The target is Regulator of ribonuclease activity B domain-containing protein.

Target sequence: MSEHLMVFPDRDDADRIAEDLRDEGFTEVRVVREALAGEDDSEDHEWAVHVREDMVADESTAVAQGLRERFAALAEEHDGWYDPDPTTRA

Starting binder: SEREFLKELAEEVIEAIEEEEDKEEIVRKARERIKRLKDKRLKGKGVIYVYAFLKAPDSEDAIEFLREFIEEIEREEEEEEAQ

In silico complex, binder last:
Amino acid sequence: MSEHLMVFPDRDDADRIAEDLRDEGFTEVRVVREALAGEDDSEDHEWAVHVREDMVADESTAVAQGLRERFAALAEEHDGWYDPDPTTRA
Amino acid sequence: SEREFLKELAEEVIEAIEEEEDKEEIVRKARERIKRLKDKRLKGKGVIYVYAFLKAPDSEDAIEFLREFIEEIEREEEEEEAQ
């Protein structure tokens, strides 16, 4: 099971991307509002798209790397960023 | 079965690559066919492998990605039959 996190400044982009991914067959896609303590209490903050998938068996493969690169490029295209390790645990 | 459909699609993509068809057109057509799948997990796998094909540095790597995809589908079929 792999987790992917893309963070976007625009909620509409996060929602659209999440819907597109669900249409592609990613069944575990969530959009979560991120309130960063260091930034402020603003409700117009950042929007995280969490993707969990078990479709790539080996994380060291070029296929797995391609998926991570796709998500990173998708996030950057919308002025966001991709977190290659969305957890603090290894 | 949808697994057989996906394997046949992957083989057709390999043939198209070997015939030097346009890579972007191959991917576009493959994604449209993958959208017809009902099994979400198989659909998502197809999309992942087709997108990885776009990122392959050359056609030989692209074909290798697709052959690995076929082998993975076959491995999963064998595991299900063994249970």
């Amino acid at each position: 099971m792999s987790e992917h996190l893309m963070v976007f400044p625009d909620r509409d982009d996060a929602d659209r991307i999440a819907e597109d991914l669900r249409d592609e067959g990613f069944t575990e896609v969530r959009v979560v509002r991120e309130a960063l303590a260091g930034e402020d209490d603003s409700e117009d903050h950042e929007w995280a798209v969490h993707v969990r998938e078990d479709m790539v068996a080996d994380e060291s493969t070029a296929v797995a790397q391609g998926l991570r690169e796709r998500f990173a490029a998708l996030a950057e295209e919308h002025d966001g960023w991709y977190d290659p390790d969305p957890t603090t645990r290894a | 079965s949808e697994r057989e459909f996906l394997k046949e699609l992957a083989e057709e993509v390999i043939e198209a690559i070997e015939e030097e068809e346009d890579k972007e057109e191959i991917v576009r057509k493959a994604r449209e066919r993958i959208k017809r799948l009902k099994d979400k997990r198989l659909k998502g796998k197809g999309v992942i492998y087709v997108y990885a094909f776009l990122k392959a540095p050359d056609s030989e790597d692209a074909i290798e990605f697709l052959r690995e995809f076929i082998e993975e589908i076959e491995r999963e079929e064998e595991e299900e039959e063994a249970q």

All structures and effects described here are computed predictions, and real binding may differ.

## Ile48 and Tyr49

In binder helix 3, Ile48 touches target Phe26, Met55, Val56 and Leu67, while Tyr49 touches Val63. Is the target predicted to be bound less tightly after p.Ile48Leu/p.Tyr49Pro?

Yes, less tightly, so the parent sequence stays. No reliable pose emerges. Proline may disrupt the helix, though the mutations are not tested separately here.

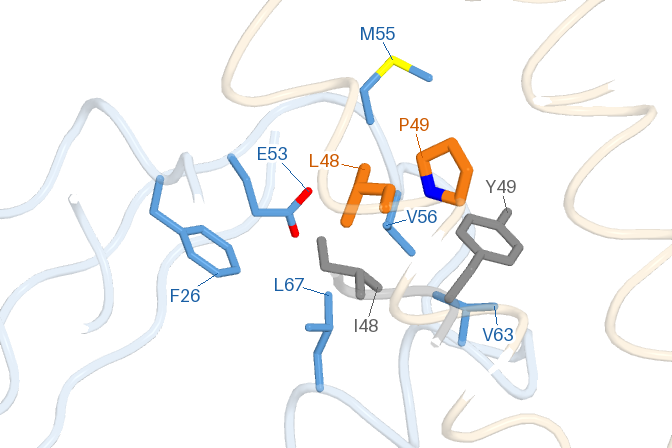
Mutations p.Ile48Leu/p.Tyr49Pro near target Phe26, Met55 and Val63, with old side chains gray, new ones orange and target residues blue. Throughout, dashed lines are the polar contacts of just the one model drawn; the text counts only contacts that most of the models share.

## Lys40

Binder Lys40 rests against target Thr27. What is the predicted verdict on p.Lys40Gln: tighter, looser or the same binding?

Tighter, and this mutant becomes the parent sequence. Neutral glutamine keeps the same contact, leaving the gain unexplained.

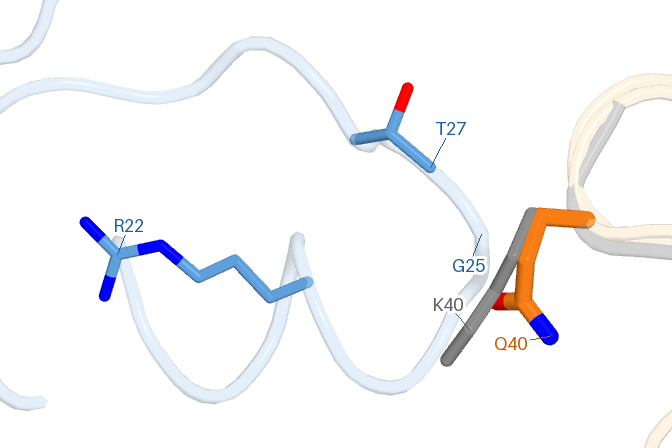
Mutation p.Lys40Gln beside target Gly25 and Thr27.

## Lys38 and Phe65

The binder's loop residue Lys38 has no steady partner, while Phe65, in helix 4, touches target Ala62. Does p.Lys38Arg/p.Phe65Leu tighten or loosen the modelled complex?

It tightens it, and both mutations are kept. Arg38 also lacks a partner, Leu65 only grazes target Ala62 and Val63, and binder Gln40 gains target Gly25. Neither mutation can claim sole credit.

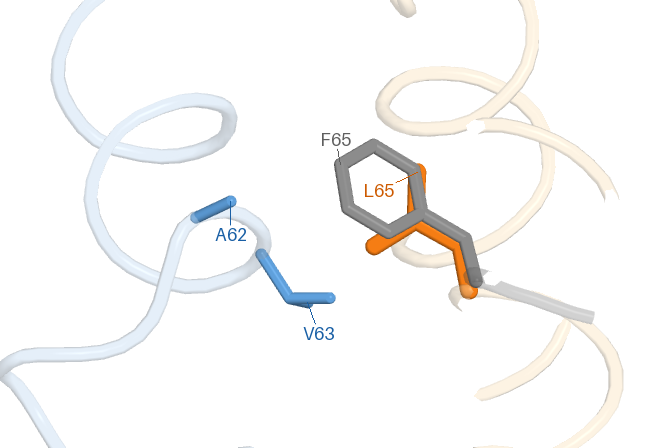
Mutation p.Phe65Leu near target Ala62 and Val63.

## Arg41 and Ile48

Binder Arg41, in helix 3, forms a salt bridge and a backbone hydrogen bond with target Asp54, while Ile48 lies among hydrophobic target residues. Should we expect weaker binding after p.Arg41Asp/p.Ile48Leu?

Yes, far weaker, with no dependable pose, so the parent sequence stands. Aspartate facing Asp54 could turn attraction into repulsion.

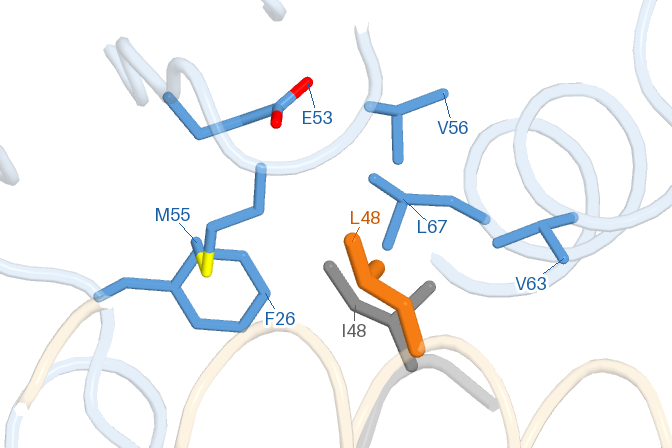
Mutation p.Ile48Leu among target Phe26, Met55, Val56 and Leu67.

## Arg41 and Glu81

Binder Arg41 pairs with target Asp54, while Glu81, in helix 4, makes no lasting contact. Is the forecast for p.Arg41Ser/p.Glu81Ala tighter, looser or unchanged binding?

Much looser, and the mutant is dropped. Ser41 merely brushes target Met55 and Ala81 has no partner, so losing the bonds to Asp54 is the likelier cause.

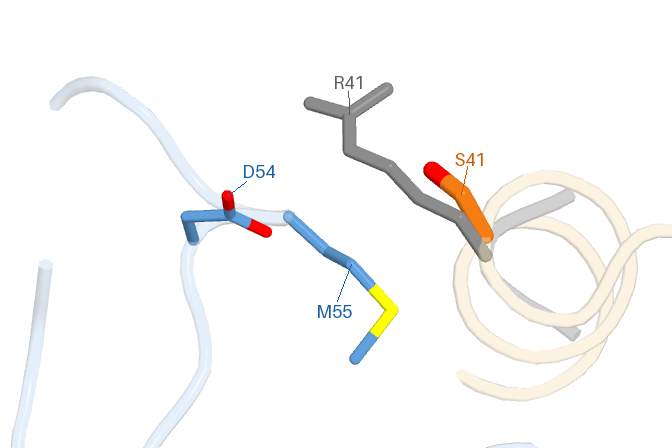
Mutation p.Arg41Ser near target Asp54 and Met55.

## Gly44 and Val47

In binder helix 3, Gly44 makes a backbone-to-backbone hydrogen bond with target Glu24, which Val47 also touches. In the model, does p.Gly44Leu/p.Val47Thr tighten or loosen the complex?

It tightens it, giving a new parent sequence. Leu44 covers target Gly25, Phe26 and Met55, while Thr47 hydrogen-bonds to the Glu24 backbone. Together, added burial and a replacement bond plausibly outweigh losses such as binder Arg41's backbone bond.

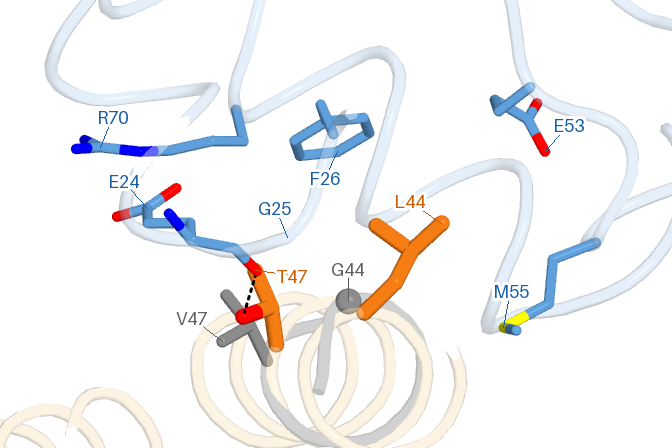
Mutations p.Gly44Leu/p.Val47Thr against target Glu24, Gly25, Phe26 and Met55.

## Tyr51

Binder Tyr51, in helix 3, hydrogen-bonds to target Glu24 and touches Phe26, Leu67 and Arg70. Will predicted binding weaken after p.Tyr51Leu?

Yes, so tyrosine stays. Leucine retains only Arg70, probably because it lacks the ring's reach and the hydroxyl.

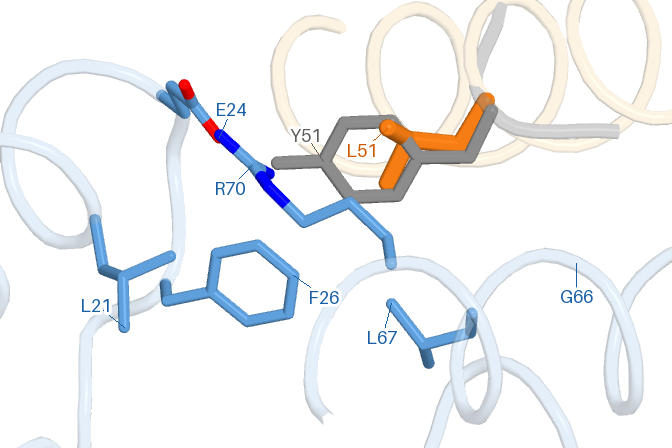
Mutation p.Tyr51Leu among target Glu24, Phe26, Leu67 and Arg70.

## Lys55

Binder Lys55, further along helix 3, lies against target Gly66 and Glu69. Tighter, looser or the same: what is predicted for p.Lys55Ile?

Tighter, and isoleucine is adopted. It adds target Gln65, while binder Tyr51 gains Gly66. A branched hydrophobic group may fit the helix surface exposed at this glycine better.

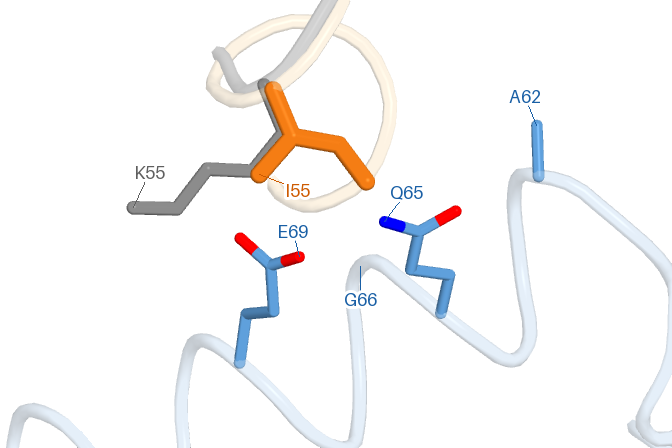
Mutation p.Lys55Ile against target Gln65, Gly66 and Glu69.

## Arg31 and Leu65

Binder Arg31, in helix 2, forms a salt bridge with target Glu24, close to the like-charged Arg70. Binder Leu65 skims target Val63. Does p.Arg31Asn/p.Leu65Tyr tighten or loosen the computed complex?

It loosens it greatly and is discarded. The pose is uncertain, but asparagine cannot form the salt bridge, and tyrosine might fit poorly.

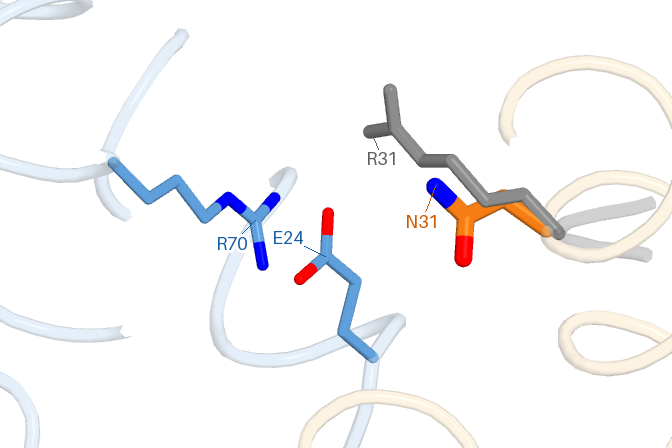
Mutation p.Arg31Asn near target Glu24 and Arg70.

## Arg31 and Lys43

Binder Arg31 pairs with target Glu24. Lys43, in helix 3, hydrogen-bonds to the target's Asp23 backbone and touches Glu24 and Gly25. Is a weaker hold expected after p.Arg31Lys/p.Lys43Tyr?

Yes, much weaker, and the parent sequence remains. Both replacements preserve those contacts, which therefore do not explain the drop. Losing a positive charge beside acidic residues might contribute.

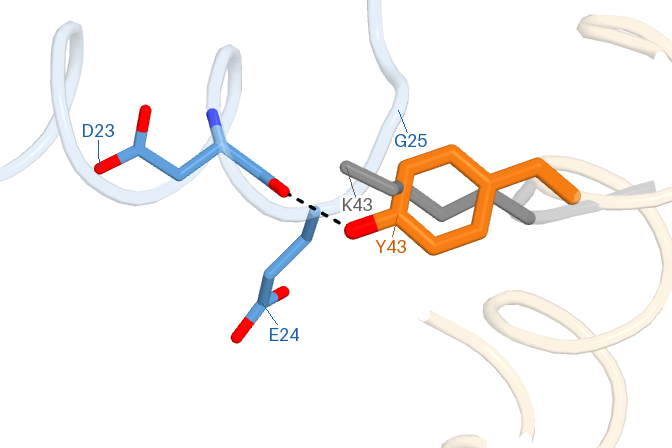
Mutation p.Lys43Tyr beside target Asp23, Glu24 and Gly25.

## Arg41 and Leu44

Binder Arg41 bridges to target Asp54, and Leu44 covers Gly25, Phe26 and Met55. What is the computed verdict on p.Arg41Ile/p.Leu44Phe: tighter, looser or the same?

Far looser, so neither is kept. Ile41 touches target Met55 and Phe44 adds Glu53, but the salt bridge disappears and binder Ile48 loses Met55. Every mutant replacing Arg41 fares badly, suggesting its charge matters, although each carries a second mutation.

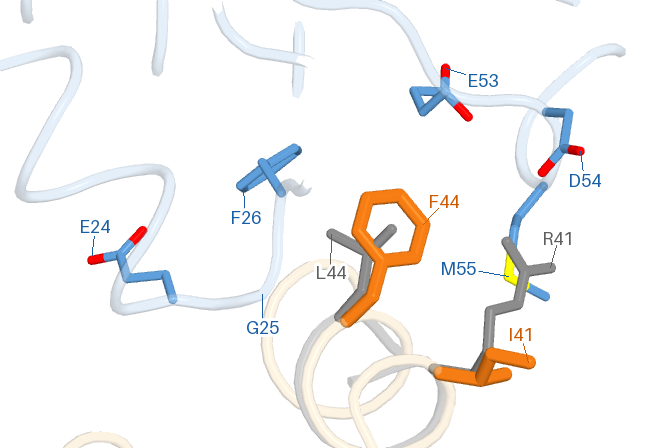
Mutations p.Arg41Ile/p.Leu44Phe near target Phe26, Glu53, Asp54 and Met55.

## Thr47 and Tyr51

Binder Thr47 and Tyr51 both hydrogen-bond to target Glu24, and the ring also touches Phe26, Gly66, Leu67 and Arg70. Does p.Thr47Glu/p.Tyr51Arg tighten or loosen the predicted complex?

It loosens it sharply and is set aside. No trustworthy pose results, but like charges could meet twice: Glu47 with target Glu24, and Arg51 with target Arg70.

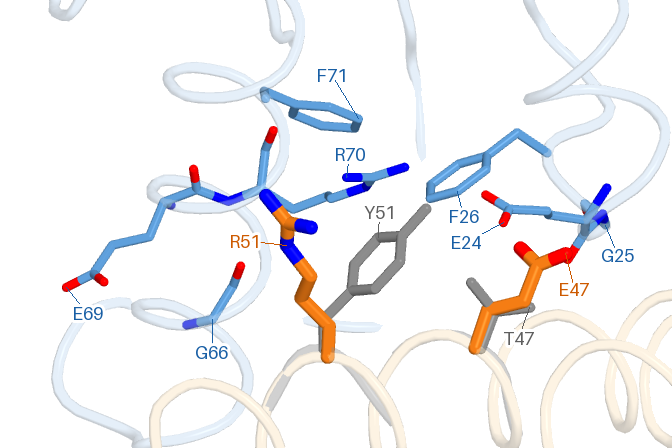
Mutations p.Thr47Glu/p.Tyr51Arg laid onto the parent sequence's pose, near target Glu24 and Arg70.

## Leu44 and Tyr51

Binder Leu44 and Tyr51 share target Phe26, with the former also touching Met55 and the latter spanning Glu24 to Arg70. Will modelled binding be weaker after p.Leu44Arg/p.Tyr51Gly?

Yes, far weaker, and the parent sequence holds. Arg44 gains hydrogen bonds and a salt bridge to target Asp54, but Gly51 has no steady contact and binder Arg31 loses its bridge. The new bonds apparently cannot offset these losses.

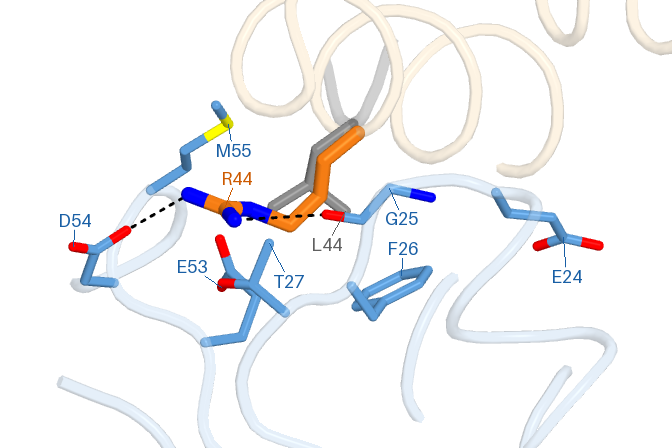
Mutation p.Leu44Arg near target Glu24, Gly25 and Asp54.

## Lys45 and Ala52

In binder helix 3, Lys45 touches target Met55 and Ala52 touches Val63. Should p.Lys45Glu/p.Ala52Arg bind more tightly, more loosely or equally in the model?

Much more loosely, so it is rejected. The binder shifts: Glu45 meets target Val63, Arg52 only grazes Ala62 and Gly66, and Arg31's salt bridge breaks. Arginine may be too bulky for alanine's place.

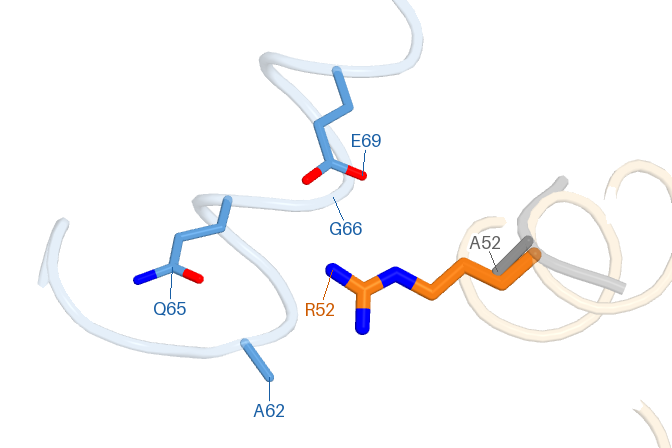
Mutation p.Ala52Arg near target Ala62 and Gly66, with the old binder laid onto the new pose.

## Ile48

Binder Ile48 now touches target Met55, Val56 and Val63. Does p.Ile48Leu alone tighten or loosen the modelled complex?

It tightens it and enters the parent sequence. Leucine trades target Val56 for Leu67, perhaps because its branching suits this hydrophobic patch. Its earlier failures may thus reflect the accompanying mutations, although the surrounding sequence has also changed.

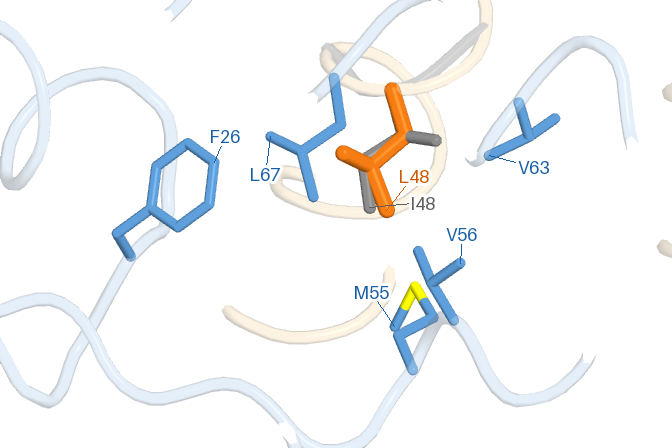
Mutation p.Ile48Leu among target Met55, Val56, Val63 and Leu67.

## Tyr51 again

Binder Tyr51 still contacts target Glu24, Phe26, Gly66, Leu67 and Arg70. Is the target predicted to be held less tightly after p.Tyr51Asp?

Yes, and tyrosine is retained. Aspartate forms a salt bridge with Arg70 but loses the other partners, and binder Arg31's bridge breaks. One charge pair seems a poor substitute for the ring's broad coverage.

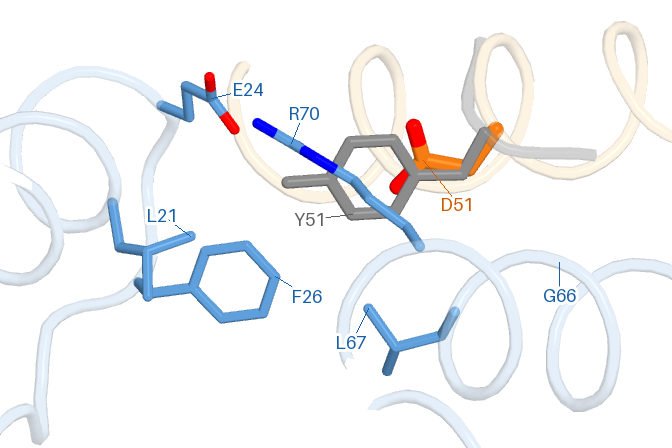
Mutation p.Tyr51Asp near target Glu24, Phe26 and Arg70.

## Lys35

Binder Lys35, in helix 2, lightly touches target Asp23. What does the prediction say of p.Lys35Glu: tighter, looser or the same?

About the same, so the parent sequence is unchanged. Glu35 sits near the like-charged Asp23, but this contact is probably too peripheral to matter much.

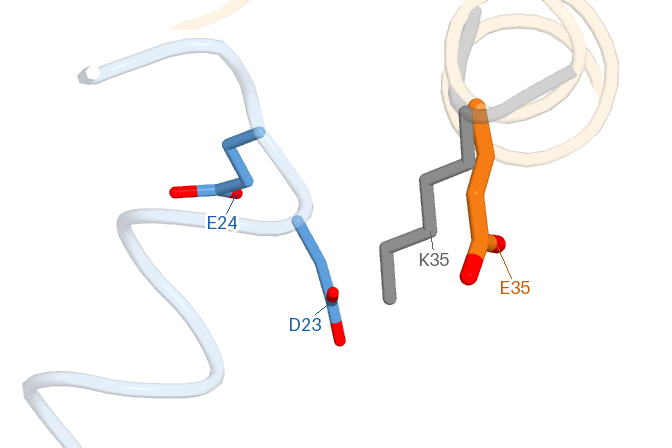
Mutation p.Lys35Glu near target Asp23 and Glu24.

## What the target wants

The best design carries p.Lys38Arg/p.Lys40Gln/p.Gly44Leu/p.Val47Thr/p.Ile48Leu/p.Lys55Ile/p.Phe65Leu. It is predicted to bind far better than the starting binder, with a confidently modelled interface.

Final binder: SEREFLKELAEEVIEAIEEEEDKEEIVRKARERIKRLRDQRLKLKGTLYVYAFLIAPDSEDAIELLREFIEEIEREEEEEEAQ

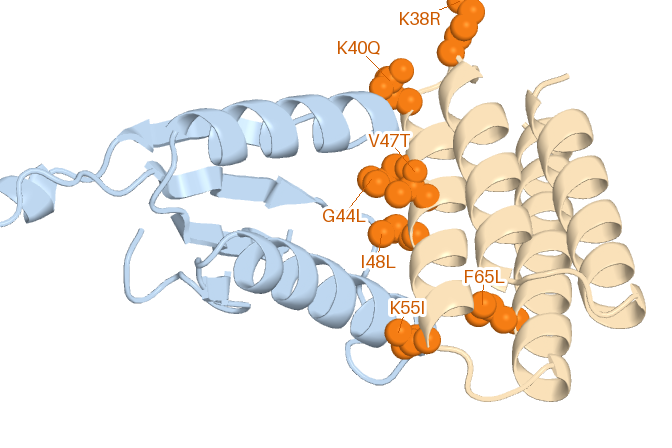
The final complex, with the target pale blue, the binder pale orange and side chains that differ from the start as orange spheres.

The predictions favor an interface carried by binder helix 3. They prefer leucines at binder positions 44 and 48 over target Phe26, Met55, Val63 and Leu67, isoleucine at 55 against target Gly66, and neutral glutamine at 40. Tyrosine at 51 appears to supply both broad packing and a hydrogen bond.

Evidence from paired mutations is less certain, but supports a small binder residue at 52, threonine at 47 for the target's Glu24 backbone, and positive Arg31, Arg41 and Lys43 facing target Glu24, Asp54 and Asp23, respectively. The predictions argue against proline within helix 3, acidic residues at 41 or 47, and giving up Tyr51 for a new salt bridge.